Mutations in a minibinder against an avidin family protein

The target is an avidin family protein from Rhodobacterales, or possibly one domain of it.

Target sequence: MYFLARISAGLALALCPVAATAFDSGGTGYGVSSSEVMPIHDGLVLVKVSSEYSRFETDDPDSPMASATGPCWGTMVIDQGVVSGGGNCHYTDADGDMVAMSWTAQGMSEGRTQGVWEVMGGTGKWANAQGSGTFNGGGQGADYTNIVTGEMTLE

Starting binder sequence: SEDIDVRVRRERDGNPDLVVIDVEAADGEPLMAFANLSDDGRTADVYVFDANGKLVDTQEVEVEVVD

All structures are computed rather than measured, as is every judgment of whether a mutation improves, impairs or maintains binding.

The first mutant carries I21F, in the binder's second strand, where Ile21 rests against target Gln140. It ranks lower than the starting design, which remains the incumbent. No reliable bound arrangement emerges, so the cause is uncertain, though a rigid aromatic ring may be too bulky here.

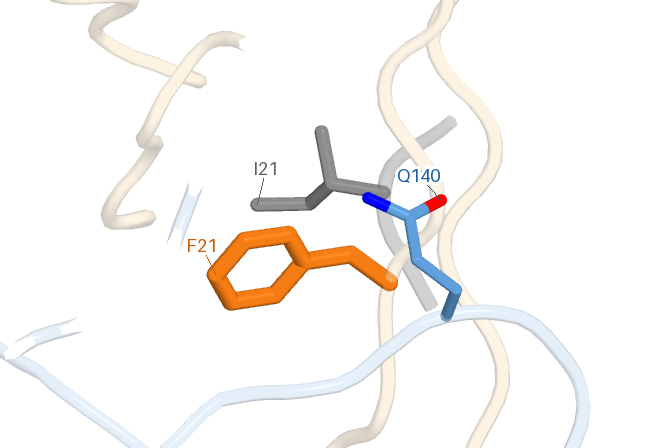
I21F beside target Gln140, with the old side chain in gray, the new one in orange and the target in blue. Here and below, any dashes link polar atoms that lie close in one sampled model; the text counts only contacts that most of the models share.

G14A and G53L replace two binder loop glycines. Gly14 has no lasting target contact, while Gly53 grazes target Ile78, Gly81 and Met108. The pair is predicted to strengthen binding, and this mutant becomes the incumbent. Ala14 stays off the interface, whereas Leu53 settles against those same target residues, plausibly covering a nonpolar patch that glycine leaves open. Elsewhere, binder Lys54 gains a salt bridge to target Asp42, and binder Val19 loses its backbone hydrogen bond to target Gly141. The share of each mutation is unknown.

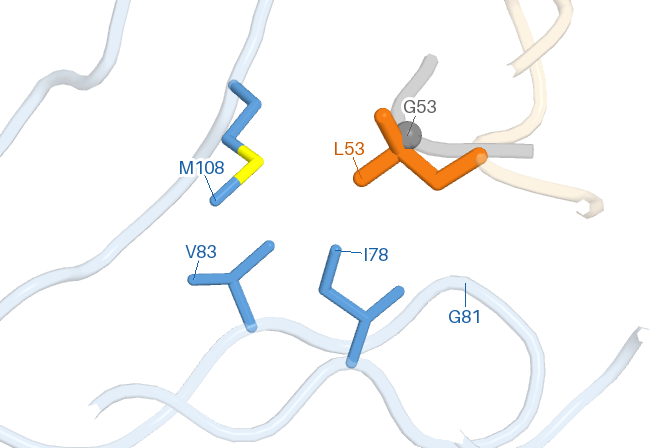
G53L with target Ile78, Gly81, Val83 and Met108.

The next mutant combines N36L and L53V. Binder Asn36, in the third strand, lies against target Glu36 and Val37 and hydrogen-bonds to the latter's backbone, while binder Leu53 covers the patch around target Met108. This mutant ranks far lower and is dropped. It cannot be placed on the target with confidence. Leucine's side chain cannot form the hydrogen bond, and valine has less reach at position 53, so either change could be responsible.

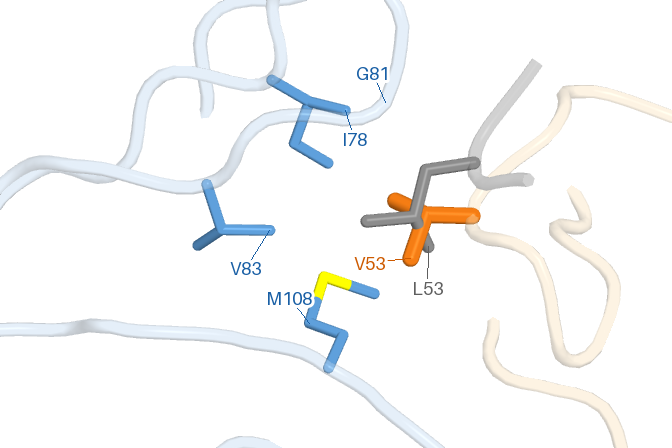
L53V with target Ile78, Gly81, Val83 and Met108.

N36I replaces the same asparagine, and K54R alters the binder loop lysine paired with target Asp42. Together they are expected to hurt, and the incumbent stands. The modelled complex is too uncertain to interpret. Arginine keeps the positive charge, which makes the loss of asparagine's hydrogen-bonding amide the more natural suspect.

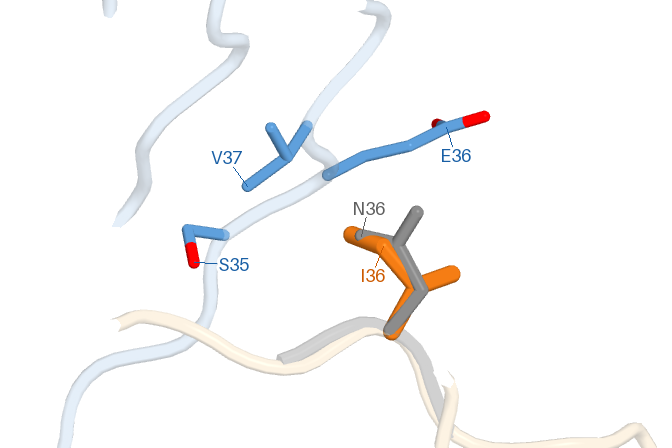
N36I, laid onto the earlier design's pose, with target Ser35, Glu36 and Val37.

In the Y47I and L53Y mutant, the binder exchanges a fourth-strand tyrosine lying on target Val37 and Pro39, and the loop leucine beside target Ile78, Gly81 and Met108. Predicted binding weakens greatly, so neither mutation is kept. No dependable pose is found. Isoleucine lacks the broad ring face that suits packing against proline, and tyrosine may crowd the leucine's site.

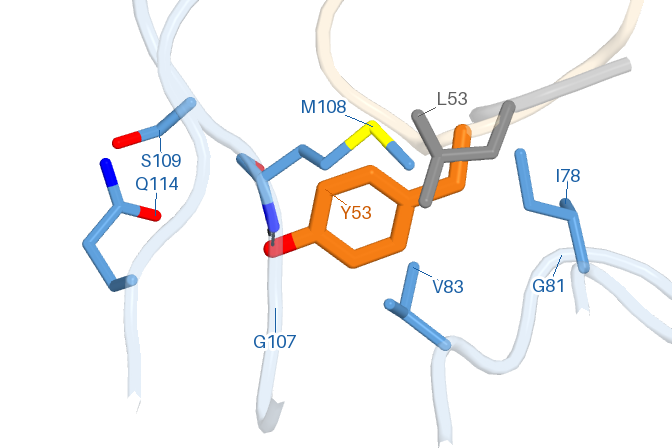
L53Y among target residues including Ile78, Gly81, Val83 and Met108.

L18F, V20Q and F49W arrive together. Binder Leu18, in a loop, contacts target Val32; Val20, in the second strand, meets target Gly141 and Ala142; and Phe49, in the fourth, sits on target Val45 and Ile78. The mutant ranks higher and takes over as incumbent. Phe18 spreads across target Val32, Ser33 and Ser34, Trp49 keeps its predecessor's partners, and Gln20 only brushes target Gln140 and Asp143. Among other shifts, the backbone of binder Ala35 gains a hydrogen bond to target Ser35, and binder Leu53 loses its packing with target Ile78. The larger aromatic side chains may bury more surface, but no single mutation can be credited.

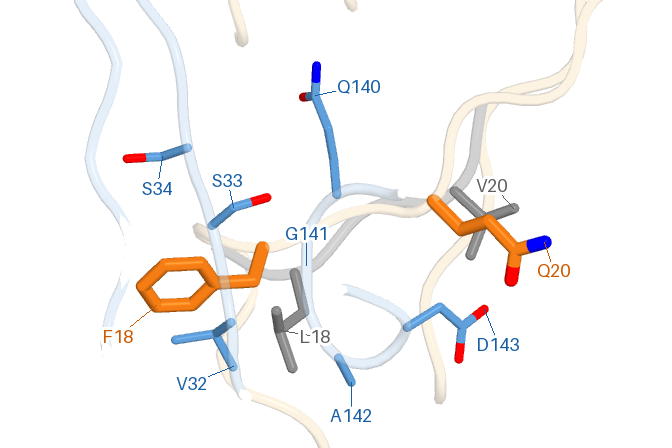
L18F and V20Q with target Val32 to Ser34 and Gln140 to Asp143.

Another mutant carries I21L, M32R and F34R. Binder Ile21 adjoins target Gln140. In the binder's third strand, Met32 contacts target Met108, Gly111 and Arg112, and Phe34 contacts target Val47, Met76 and Met108. The combination is predicted to weaken binding and is set aside. Leu21 hardly reaches Gln140, Arg32 lies against target Met108 and Ser109, and Arg34 trades the ring's partners for target Val37 and a hydrogen bond to target Thr113. That bond probably does not repay the lost hydrophobic packing, and the bond from binder Ala35 to target Ser35 also disappears.

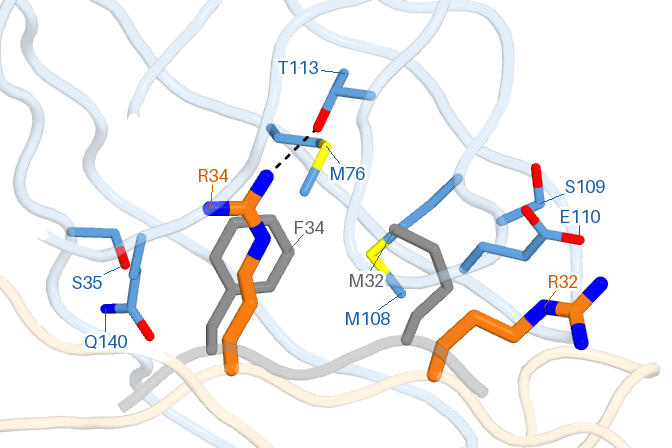
F34R and M32R with target residues including Met76, Met108, Ser109 and Thr113.

Q20S and I21T shorten two binder side chains near target Gln140, while N36R replaces the asparagine bonded to the backbone of target Val37. The result ranks far below the incumbent, which is retained. No trustworthy binding mode is obtained. Arginine can donate hydrogen bonds but may be too long to reproduce asparagine's geometry, and the other mutations may also contribute.

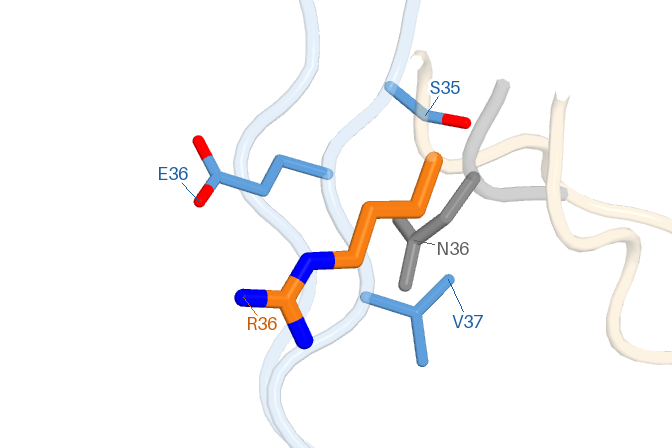
N36R with target Ser35, Glu36 and Val37.

L31V changes a binder loop residue that skims target Gly111, and F34H changes the ring lying on target Val47, Met76 and Met108. They are expected to hurt considerably and are not carried forward. The mutant's position on the target is unresolved. Histidine is aromatic but smaller and more polar than phenylalanine, a likely mismatch for these nonpolar neighbours.

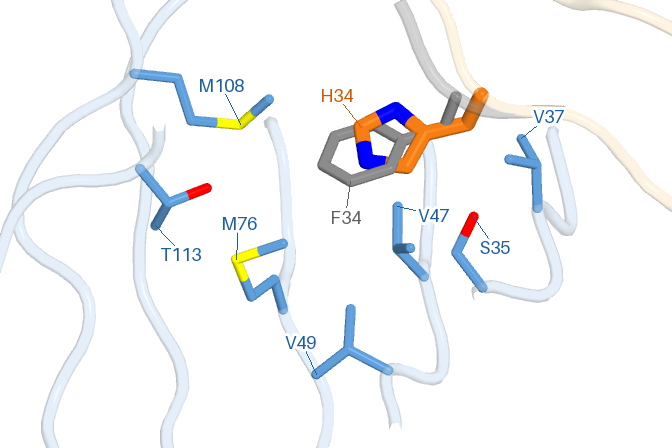
F34H with target residues including Val47, Val49, Met76 and Met108.

D45T alone alters a residue in the binder's fourth strand that makes no persistent target contact. The mutation is expected to help and joins the incumbent. Thr45 likewise stays clear of the target, so the contacts do not explain the gain. Threonine generally favors strands more than aspartate does and might steady the binder's sheet.

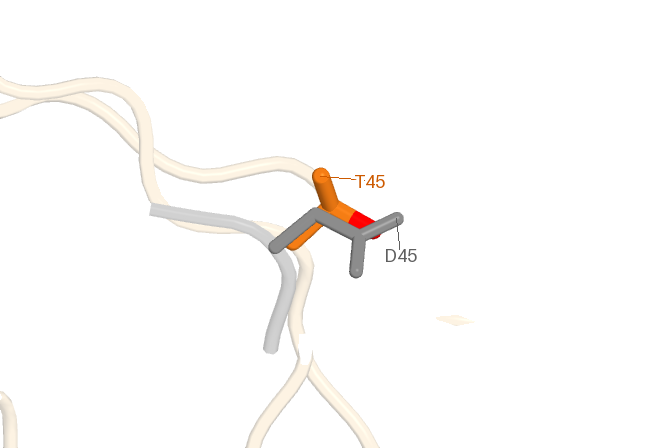
D45T, with no target residue near enough to be drawn.

W49F and L53G restore two starting residues. In the incumbent, Trp49 covers target Val45 and Ile78, and Leu53 meets target Gly81 and Met108. The double reversion ranks much lower and is discarded. Phe49 keeps both partners and adds Met108, but Gly53 makes only glancing contact, and binder Phe34 loses its hold on Met108. The larger side chains probably fill this hydrophobic region better, although their separate contributions remain unresolved.

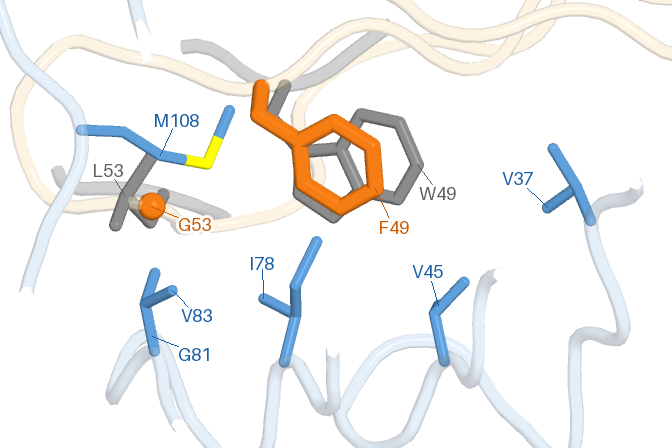
W49F and L53G with target residues including Val45, Ile78, Gly81 and Met108.

L53G next appears with Y47R and A51E. Besides the leucine, these replace binder Tyr47, which rests on target Val37 and Pro39, and Ala51, a binder loop residue without a regular partner. A large loss of binding is predicted, leaving the incumbent in place. Arg47 keeps the tyrosine's partners, and Glu51 and Gly53 touch the target only lightly. The binder shifts, however, and its Phe34, Asn36 and Leu55 lose contact with target Met108, Glu36 and Asp42, respectively. Reduced nonpolar packing could be to blame, as could a new negative charge near target Glu110.

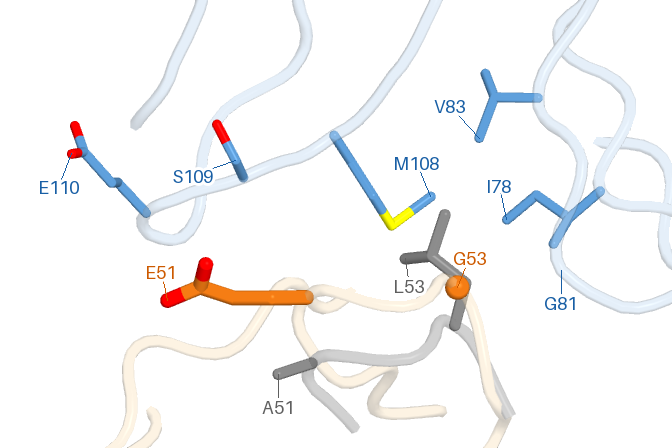
L53G and A51E with target residues including Ile78, Gly81, Met108 and Glu110.

N36L is now made by itself, removing the binder amide that lies along target Glu36 and bonds to the backbone of target Val37. It ranks far lower and is rejected. No convincing complex is modelled. Because leucine is close to asparagine in size, the missing hydrogen bond is the likeliest cause, consistent with the earlier mutants that replace this residue.

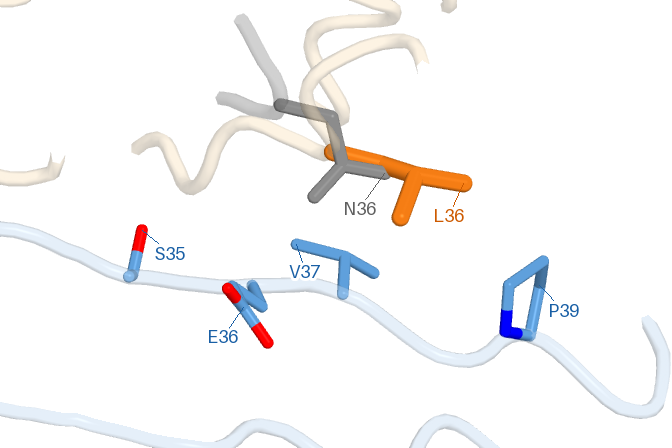
N36L with target Ser35, Glu36, Val37 and Pro39.

D5E and T58I fall in the binder's first and fifth strands, where neither old residue consistently touches the target. This mutant ranks higher and becomes the incumbent. The new residues also lie off the interface, although binder Gln20 now rests more fully against target Gln140. The contacts offer no direct explanation; an effect on the binder's own sheet is possible.

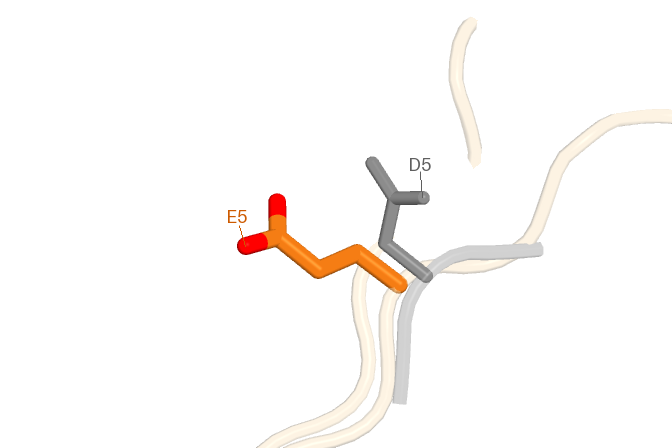
D5E, with no target residue within drawing distance.

F34K replaces the binder ring that now contacts target Ser35, Val47, Met76 and Met108. It is predicted to weaken binding sharply, so phenylalanine stays. Lys34 retains only Val47, and the hydrogen bond from binder Ala35 to target Ser35 is lost. A flexible, charged side chain appears poorly suited to this largely hydrophobic site.

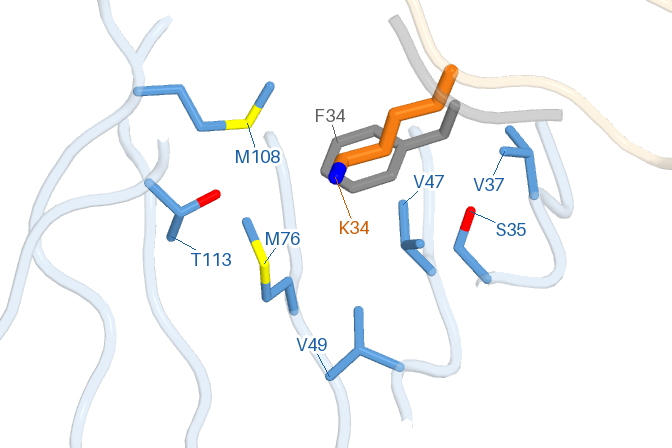
F34K with target residues including Ser35, Val47, Met76 and Met108.

F18K is paired with D22N. Binder Phe18 spans target Val32 to Ser34, and binder Asp22, in the second strand, just reaches target Gln140. The incumbent holds, as the mutant ranks far lower. Lys18 keeps only Val32, Asn22 remains marginal near target Gln140 and Gly141, and binder Gln20 loses its packing with Gln140. Losing the ring's flat cover over the target strand is a plausible cause, though D22N cannot be excluded.

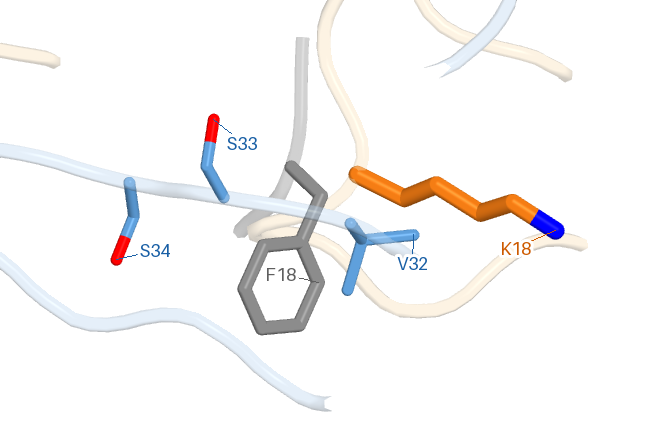
F18K with target Val32, Ser33 and Ser34.

I21R, L31Q and F34M form the next mutant. Binder Ile21 and Leu31 lightly touch target Gln140 and Gly111, respectively, and binder Phe34 occupies the site around target Val47, Met76 and Met108. The set is expected to hurt substantially and is not adopted. Met34 preserves those nonpolar partners and adds target Val37, Arg21 hydrogen-bonds to target Ser35, and Gln31 stays peripheral. These contacts do not account for the drop, though more flexible side chains may cost more to fix in place.

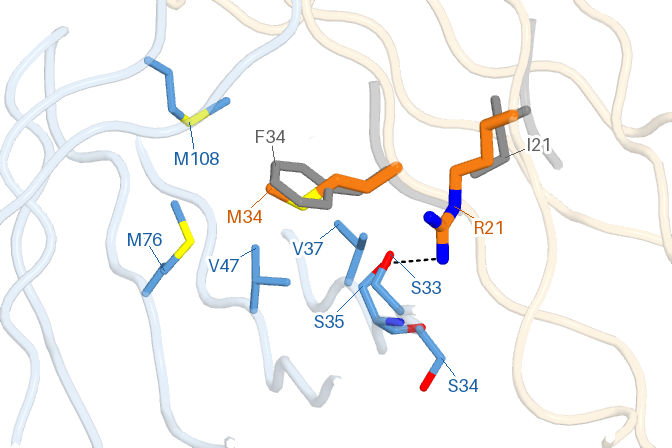
F34M and I21R with target residues including Ser35, Val37, Val47, Met76 and Met108.

Y47L exchanges the binder tyrosine on target Val37 and Pro39 for a smaller aliphatic residue. Binding is predicted to weaken greatly, and the incumbent is unchanged. Leu47 reaches both partners, and binder Phe34 even gains contact with target Val37, so the contacts alone give no explanation. The ring may supply a fit that leucine lacks, which would also agree with the mutants containing isoleucine or arginine here.

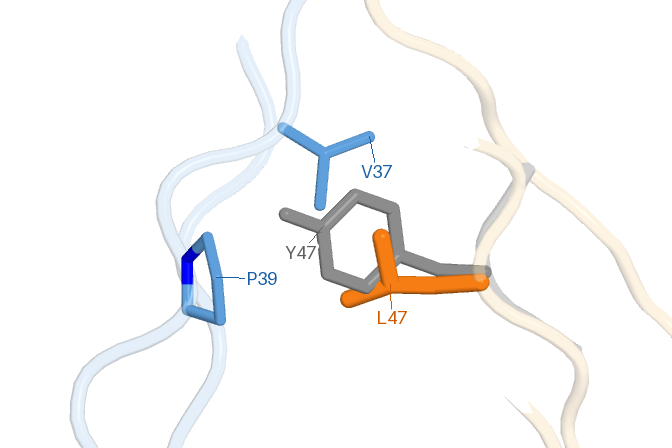
Y47L with target Val37 and Pro39.

The best design overall carries D5E, G14A, L18F, V20Q, D45T, F49W, G53L and T58I. It ranks far higher than the starting design, and its interface is predicted with confidence.

Final binder sequence: SEDIEVRVRRERDANPDFVQIDVEAADGEPLMAFANLSDDGRTATVYVWDANLKLVDIQEVEVEVVD

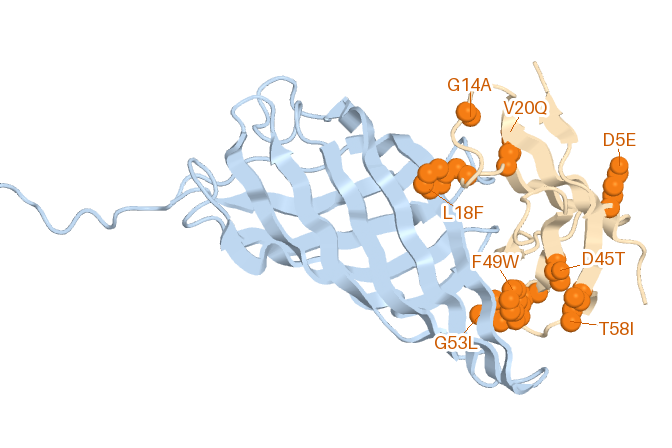
The whole final complex, with the target in pale blue, the binder in pale orange and side chains that differ from the start as orange spheres.

The predictions favor a binder that lays large nonpolar side chains across the target's strands while keeping a well-placed polar anchor. Single mutations give the clearest support to three binder residues: Phe34, a nonpolar ring against target Val47, Met76 and Met108; Asn36, a short amide bonded to the backbone of target Val37; and Tyr47, a ring over target Val37 and Pro39.

Combined mutations suggest a preference for binder Phe18 over target Val32 to Ser34, Trp49 on target Val45 and Ile78, and Leu53 against target Gly81 and Met108. Binder Met32 adds packing around Met108, and the backbone of binder Ala35 bonds to target Ser35. Away from the interface, the binder is predicted to benefit from Thr45 and from Glu5 and Ile58 as a pair.

The predictions disfavor charged or polar side chains at binder position 34, loss of the amide at 36 or the ring at 47, and combinations that remove the ring at 18 or shrink 49 and 53. A replacement that merely reaches the same target residues can still rank far lower.